# Nanobody design against a bacterial lipoyl-binding domain-containing protein

The target is a lipoyl-binding domain-containing protein from Bacteria.

Target sequence: MPDLKLAFTAEELGAEKGLLVKWEKELGDWVRKHEVIAICQTNGRKISLKAPVQGVLQKILVEANAYFDAGTVLGILRTVMGGT

Starting nanobody, numbered sequentially along the chain: QVQLQESGGGLVQAGGSLTLSCAVSGLTGGGYSDGWFRQAPGKEREFVAAIKIRTGRTYYTDSVKGRFTISRDNAKNTVFLQMNSLKPEDTAVYYCAASTIRRDPATGLRETILYWGQGTQVTVSS

Structure prediction before any mutation:
């Protein structure tokens, strides 16, 4: 099952940098497709990191209250898509 | 060797009840959470319910809230799914899952390891 990198593109972020305000999910938590995983902020605007597919939050790479650049991998989602 | 063994599936009429169980063996050092997932023919596997082992906190997908209850016998490392008020749309293969958190000693980073059972069929007839 593939691991997905959780990141904002510069286009999604609308800026070069963001602030990771808090994680809404803990390491090991199950997440559903489109569920909010973390709350971020850029240029005073709130933006949510959402799961692109269902899975398990496998790694957290950027802590709460840390700045990050666009494209930085914030965490890893282990996908749990069904089938062979 | 980690093994997850589901049981309790079967054929049941709409409105009926079933209890699924999943015995987890071989997971040394303890687990982080257990969960239930399901996959109907031609559909993706979907989350149903999870329980955090340490706190007992439970999570459910919206379509099963109020009808399904996840629970755990910590002494036996066994997780259960009580399914009440079953509907034909609950028909699926139900998979048990277990997770653990480990720290990679080389990097210090924590990671989640996920294990799956083989599945048990639940069929709800109208």
């Amino acid at each position: 099952m593939p691991d997905l990198k959780l990141a904002f593109t510069a286009e999604e972020l609308g800026a070069e940098k963001g602030l990771l305000v808090k994680w809404e999910k803990e390491l090991g938590d199950w997440v559903r497709k489109h569920e909010v995983i973390a709350i971020c902020q850029t240029n005073g605007r709130k933006i949510s990191l959402k799961a692109p597919v269902q899975g398990v939050l496998q790694k957290i790479l950027v802590e709460a209250n840390a700045y990050f650049d666009a494209g930085t991998v914030l965490g890893i989602l282990r996908t749990v898509m069904g089938g062979t | 060797q980690v093994q997850l063994q589901e049981s309790g599936g079967g054929l049941v009429q709409a409105g009926g009840s079933l209890t699924l169980s999943c015995a987890v063996s071989g997971l040394t050092g303890g687990g982080y959470s257990d969960g239930w997932f399901r996959q109907a023919p031609g559909k993706e596997r979907e989350f149903v319910a999870a329980i955090k082992i340490r706190t007992g906190r439970t999570y459910y997908t919206d379509s099963v809230k109020g009808r399904f209850t996840i629970s755990r016998d910590n002494a036996k490392n066994t997780v259960f799914l009580q399914m009440n008020s079953l509907k034909p749309e609950d028909t699926a293969v139900y998979y048990c899952a277990a997770s653990t958190i480990r720290r990679d000693p080389a990097t210090g980073l924590r990671e989640t390891i996920l294990y799956w059972g083989q599945g048990t069929q639940v069929t709800v007839s109208s």

All structures and binding effects described here are computed, and none has been measured.

## 1. L109E

Leu109, in the binder's CDR3, only grazes target Leu61. With glutamate there, the mutant is a poorer predicted binder than the starting design, which is kept. The model cannot place the mutant reliably, and so slight an original contact does little to explain why.

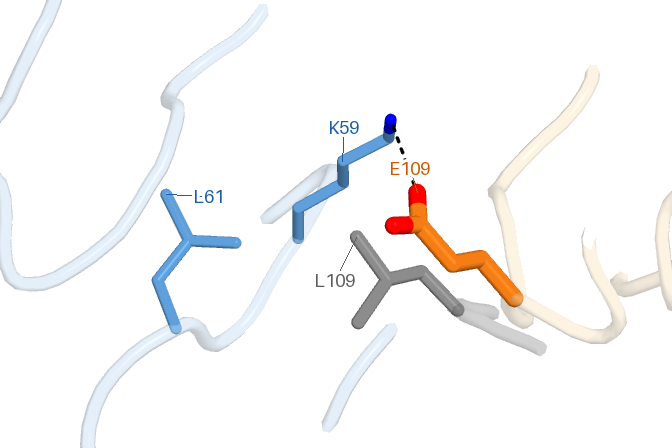
L109E is shown near target Lys59 and Leu61, with the old side chain in gray, the new one in orange and target residues in blue. Each close-up shows one of several predicted models, with close polar atoms joined by dashes; some don't hold up in repeat predictions, and the text doesn't count them.

## 2. I101T

The binder's Ile101, also in CDR3, rests against target Leu27. Threonine is predicted to impair binding and is dropped. No dependable pose emerges, but a smaller, polar side chain is plausibly a poor partner for leucine.

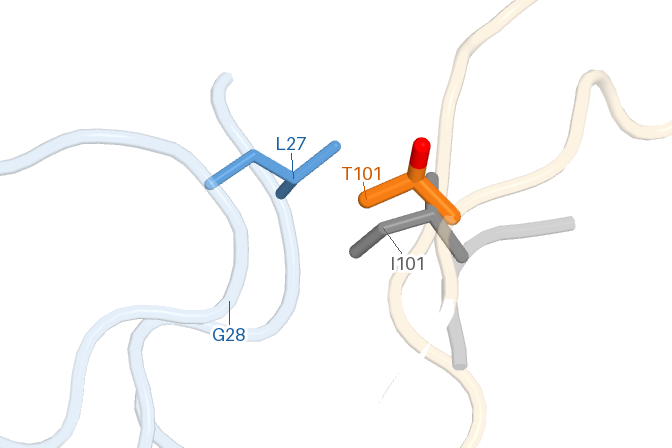
I101T is shown with target Leu27 and Gly28.

## 3. Y32F

Tyr32, in the binder's CDR1, hydrogen-bonds to target Glu26, Asp29 and the backbone of Leu27, and lies against Gly28. Removing its hydroxyl leaves predicted binding about the same, and the starting design stays.

Phe32 packs against target Glu26 and Gly28, while binder Ser33, Ala50 and Ala97 pick up contacts with target Trp30. The tyrosine's hydrogen bonds appear dispensable, or else these gains offset them.

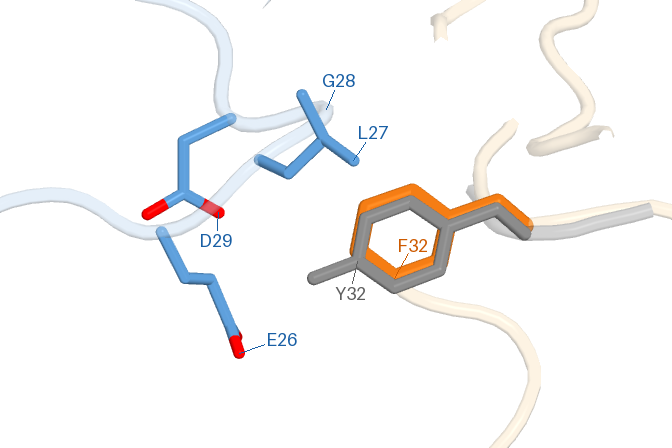
Y32F is shown beside target Glu26, Leu27, Gly28 and Asp29.

## 4. Y32N + R110H + T112F

Alongside Tyr32, two binder residues in CDR3 change. Arg110 leans on target Leu27. Thr112 hydrogen-bonds to the backbone of target Gly28 and Leu57, touches Gly28, Val56 and Gln58, and pairs backbone to backbone with Gln58.

The mutant is expected to be a weaker binder and is set aside. Its pose is uncertain. Phenylalanine may crowd the closely surrounded position 112, but no single mutation can be blamed.

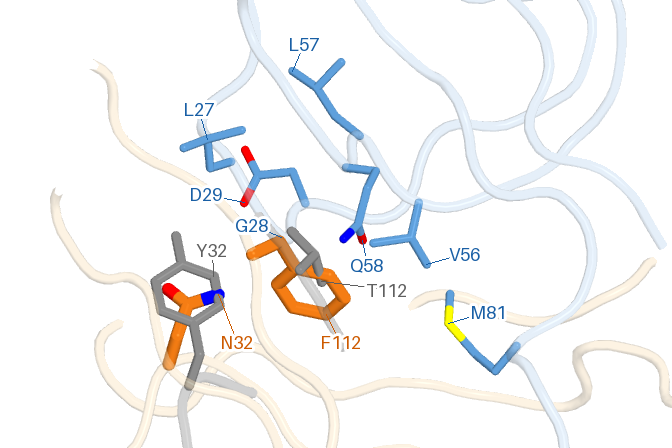
T112F and Y32N are shown with target residues including Leu27, Gly28, Val56 and Gln58.

## 5. Y32D + K52H + S99A

Binder Lys52, in CDR2, forms salt bridges with target Glu26 and Asp29, the acids that binder Tyr32 also contacts. Ser99, in CDR3, has no consistent partner. By the model, this mutant is less likely to bind, so the starting design is retained.

There is no reliable structure to inspect. Adding an acid while swapping lysine for mostly neutral histidine could make this acidic patch repulsive, though the effects are not separated.

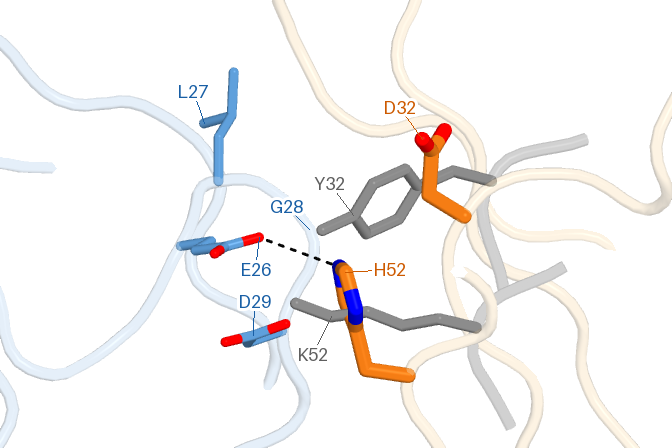
Y32D and K52H are shown with target residues Glu26 through Asp29.

## 6. I101Y

Tyrosine replaces the binder isoleucine that contacts target Leu27. The mutation is predicted to impair binding and is not kept. The model settles on no clear pose. Since both threonine and tyrosine fall short, the site may prefer isoleucine's shape and nonpolar character.

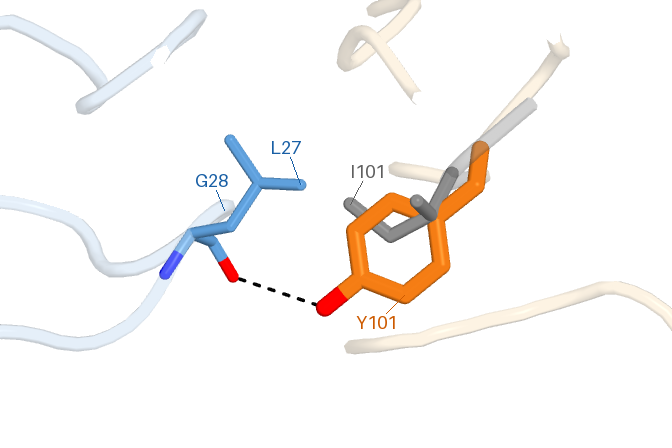
I101Y is shown next to target Leu27 and Gly28.

## 7. T112A

Binder Thr112 sits among target Gly28, Val56, Leu57 and Gln58, making both side-chain and backbone hydrogen bonds. The alanine mutant is a better predicted binder and becomes the best design so far.

Ala112 retains only the packing and backbone hydrogen bond with target Gln58. Fewer contacts do not obviously explain a gain, but a small side chain may let the two backbones pair more comfortably.

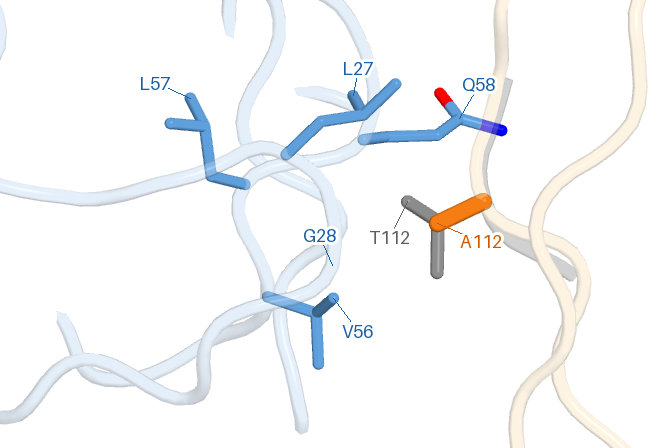
T112A is shown among target Leu27, Gly28, Val56, Leu57 and Gln58.

## 8. I101W + E111S + A112L

In the binder, Ile101 touches target Leu27, Glu111 packs and forms a salt bridge with target Lys59, and Ala112 lies against target Gln58. This mutant is expected to be a far weaker binder, and the T112A design stands.

No trustworthy pose is found. Extra bulk at 101 or 112 would fit the earlier results, but neither can be separated from the loss of the acid.

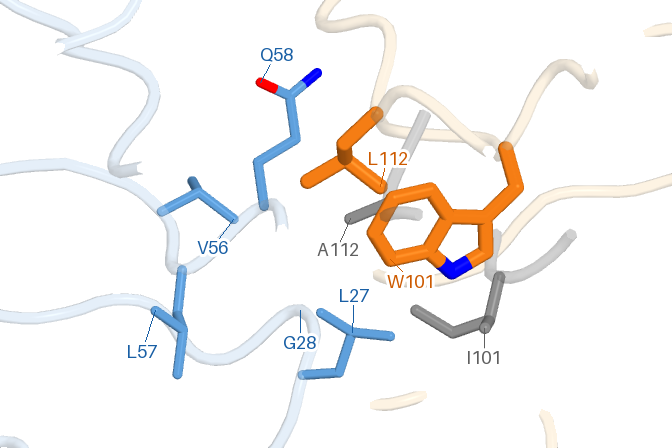
A112L and I101W are shown with target Leu27, Gly28 and Val56 through Gln58.

## 9. E111T

Binder Glu111, the salt-bridge partner of target Lys59, now changes alone. The modelled interface improves, and E111T joins T112A in the best design so far.

Thr111 hydrogen-bonds to target Lys59 and packs against both it and Gln58. Binder Leu109 now rests on target Leu61, while binder Tyr32 loses its bond to target Asp29. A short, branched polar residue seems to fit this strand better than a long acid.

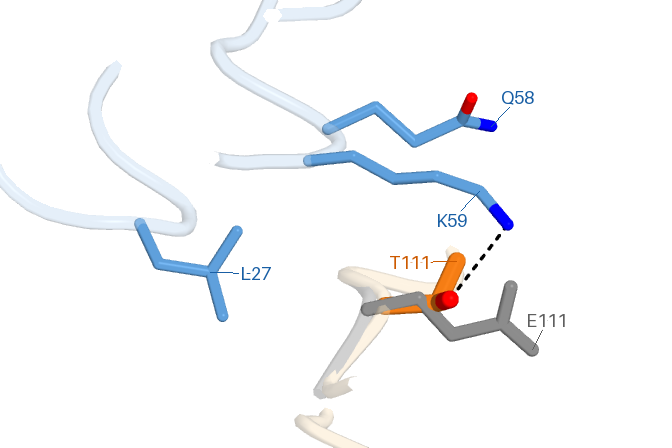
E111T is shown with target Leu27, Gln58 and Lys59.

## 10. I101V

Valine trims one carbon from binder Ile101, at its contact with target Leu27. The result is a poorer predicted binder, so isoleucine stays.

Val101 still reaches target Leu27, but binder Leu109 leaves target Leu61 and binder Thr111 loses its hydrogen bond to target Lys59. New contacts from binder Phe47, Ser99 and Trp116 apparently do not compensate. Isoleucine may help position the rest of CDR3.

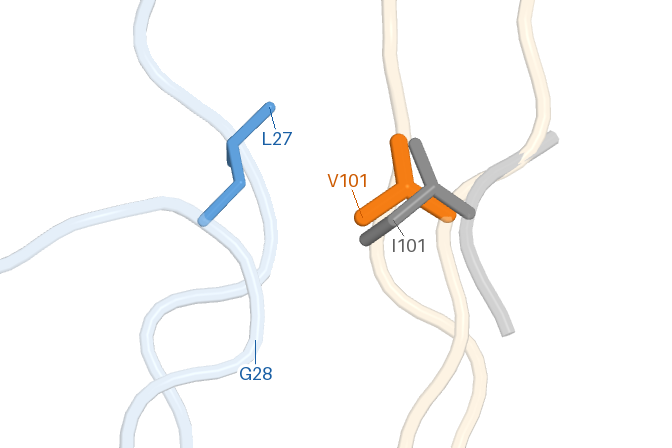
I101V is shown against target Leu27 and Gly28.

## 11. L109E

In the best design so far, binder Leu109 packs against target Lys59 and Leu61. Glutamate is predicted to impair binding in this background too, and is not adopted.

Glu109 stays against target Lys59 and forms a salt bridge with it, but gives up Leu61. An exposed ion pair, which competes with water, may not repay the lost hydrophobic contact here.

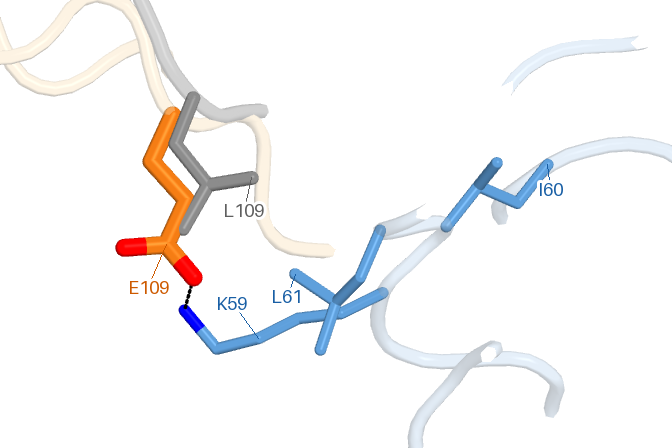
L109E is shown beside target Lys59, Ile60 and Leu61.

## 12. R110Y

Binder Arg110 lies along target Leu27. With tyrosine in its place, the modelled interface deteriorates sharply, and arginine is retained.

Tyr110 only brushes target Leu27, Gln58 and Lys59. A rigid ring probably cannot follow the leucine's surface as arginine's flexible chain does, and the lost charge may matter too.

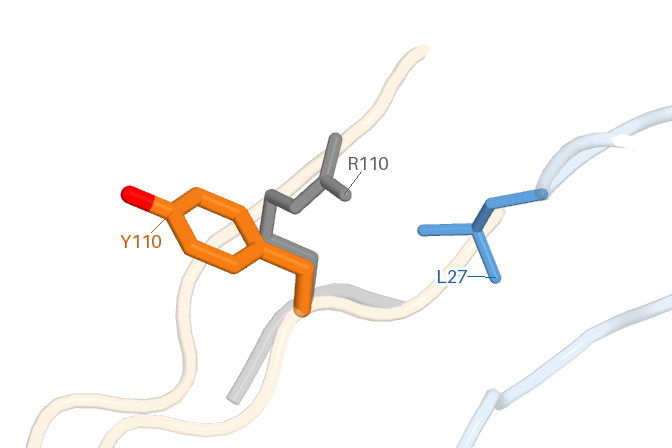
R110Y is shown with target Leu27.

## 13. Y32V + T58A + L109E

Binder Tyr32 hydrogen-bonds to target Glu26 and the Leu27 backbone and covers Gly28. Binder Thr58, in CDR2, makes no lasting contact, and Leu109 touches target Lys59 and Leu61. The mutant is about as likely to bind as before, by the model, and is not carried forward.

Val32 keeps the target Gly28 contact, Ala58 stays out of the interface, and Glu109 pairs with target Lys59. Binder Phe47 moves from target Trp30 to Arg32, while binder Tyr59 and Tyr60 gain hydrogen bonds to Trp30 and Arg32, respectively. Because L109E alone is unfavorable in this background, the other mutations may be offsetting it.

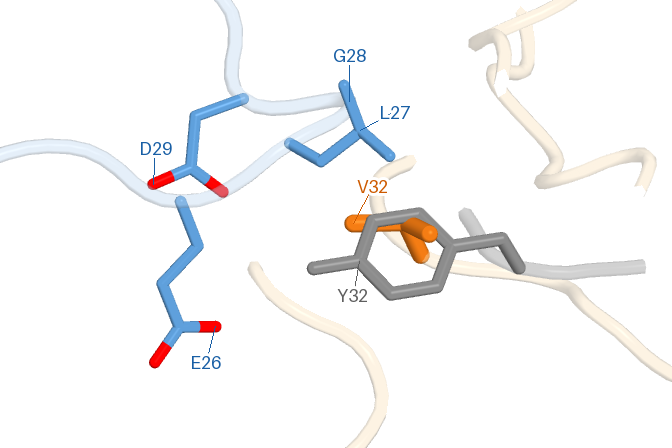
Y32V is shown with target Glu26, Leu27, Gly28 and Asp29.

## 14. S33A + L109E + L114A

Binder Ser33, in CDR1, scarcely reaches target Gly28, and Leu114, in CDR3, only skims target Val56. Leu109 still rests on target Lys59 and Leu61. The mutant is expected to be a stronger binder, and all three mutations enter the best design so far.

Ala33 makes a backbone hydrogen bond to target Trp30, Ala114 packs against the same residue, and Glu109 forms a salt bridge with target Lys59. Binder Tyr32 regains target Asp29, and binder Phe37 meets target Gln54. The alanines may let the binder settle around the tryptophan, but the gain belongs to the combination.

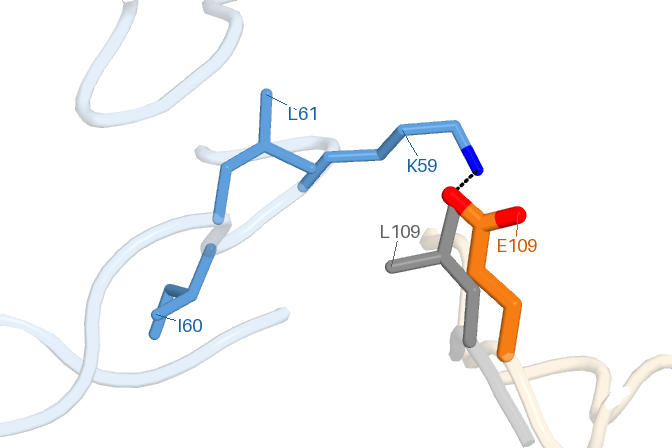
L109E is shown with target Lys59, Ile60 and Leu61.

## 15. A33L

Binder Ala33 holds target Trp30 through a backbone hydrogen bond. The leucine mutant is much less likely to bind, by the model, and is discarded.

Leu33 presses against target Asp29 and Trp30, but the hydrogen bond is gone. Binder Tyr32 stops packing against target Asp29, and binder Phe37 loses target Gln54 and Val80. The larger side chain probably props the surfaces apart.

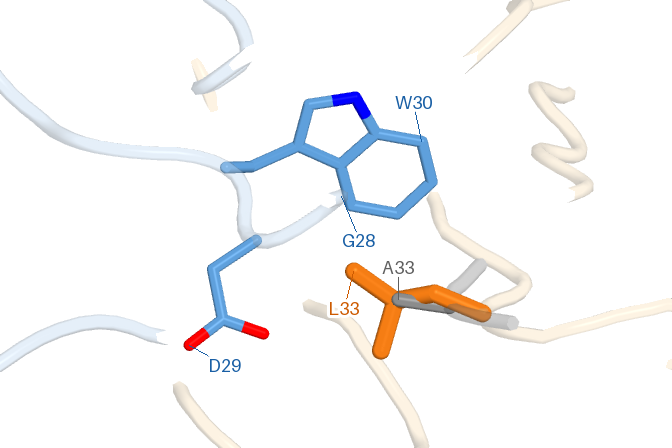
A33L is shown with target Gly28, Asp29 and Trp30.

## 16. A33I + D34S + R110Y

Binder Ala33 bonds to target Trp30, its CDR1 neighbor Asp34 hardly touches that residue, and Arg110 contacts target Leu27. The modelled interface deteriorates greatly, so none of these mutations is kept.

Ile33 touches target Trp30 without the backbone bond, while Ser34 and Tyr110 make only glancing contacts. Binder Tyr32 loses target Glu26, Gly28 and its bond to Asp29, although binder Asp62 gains a salt bridge with target Arg32. Bulk at 33 and tyrosine at 110 are both suspects, given the earlier single mutants.

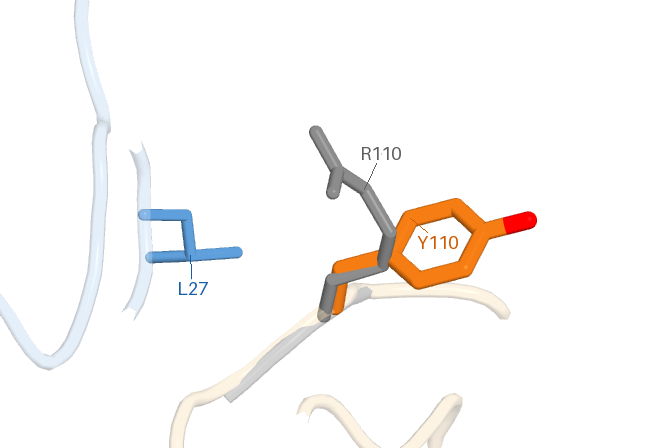
R110Y is shown beside target Leu27.

## 17. Y32V

Binder Tyr32 currently hydrogen-bonds to target Glu26 and Asp29 and packs against Gly28 and Asp29. Valine alone is predicted to improve binding, and the mutation is kept.

Val32 touches only target Gly28. Binder Arg54, in CDR2, now forms a salt bridge with target Glu26, and binder Ser99 packs against Gly28, while binder Phe37 loses target Gln54. Removing the ring may give a charged partner access to the acidic patch.

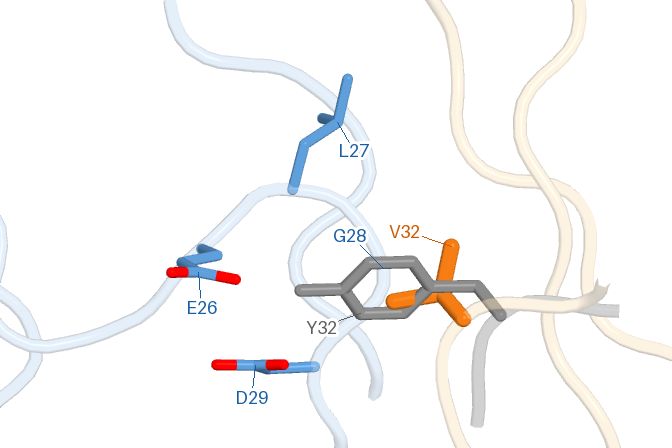
Y32V is shown next to target residues Glu26 through Asp29.

## What the predictions favor

The best design overall carries Y32V + S33A + L109E + E111T + T112A + L114A. It is a far better predicted binder than the start, with a confidently modelled interface.

Final sequence: QVQLQESGGGLVQAGGSLTLSCAVSGLTGGGVADGWFRQAPGKEREFVAAIKIRTGRTYYTDSVKGRFTISRDNAKNTVFLQMNSLKPEDTAVYYCAASTIRRDPATGERTAIAYWGQGTQVTVSS

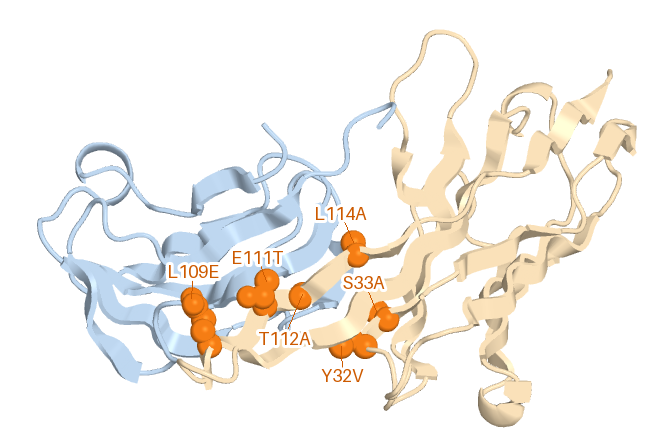
The final complex is shown with the target in pale blue, the binder in pale orange and the side chains that differ from the start as orange spheres.

Target Trp30 is the hub of the modelled interface, surrounded by binder Phe37, Ala50, Tyr59, Ala97, Ser99, Ala114 and Trp116. The predictions favor small side chains close to it, especially at binder position 33, whose backbone bonds to it. Framework residues extend the interface to target Arg32, Gln54 and Val80.

At target Leu27, the model prefers binder Ile101 and Arg110 to every replacement tried. The neighboring acids, Glu26 and Asp29, are met by binder Lys52, with Arg54 also reaching Glu26. A compact, nonpolar valine at binder position 32 suffices to cover target Gly28.

Along target Gln58 and Lys59, the predictions favor alanine at binder position 112, with its backbone hydrogen bond intact, and threonine at 111. Binder Glu109 supplies a salt bridge, but it is unfavorable alone and accompanies a gain only with S33A + L114A.

By the model, the changes to avoid are bulk at binder position 33, tyrosine at 110, and shrinking or enlarging Ile101. Large residues at 112 and an acid at 32 also look unfavorable, though they appear only in combinations. Throughout, close fit seems to count for more than any extra hydrogen bond or salt bridge.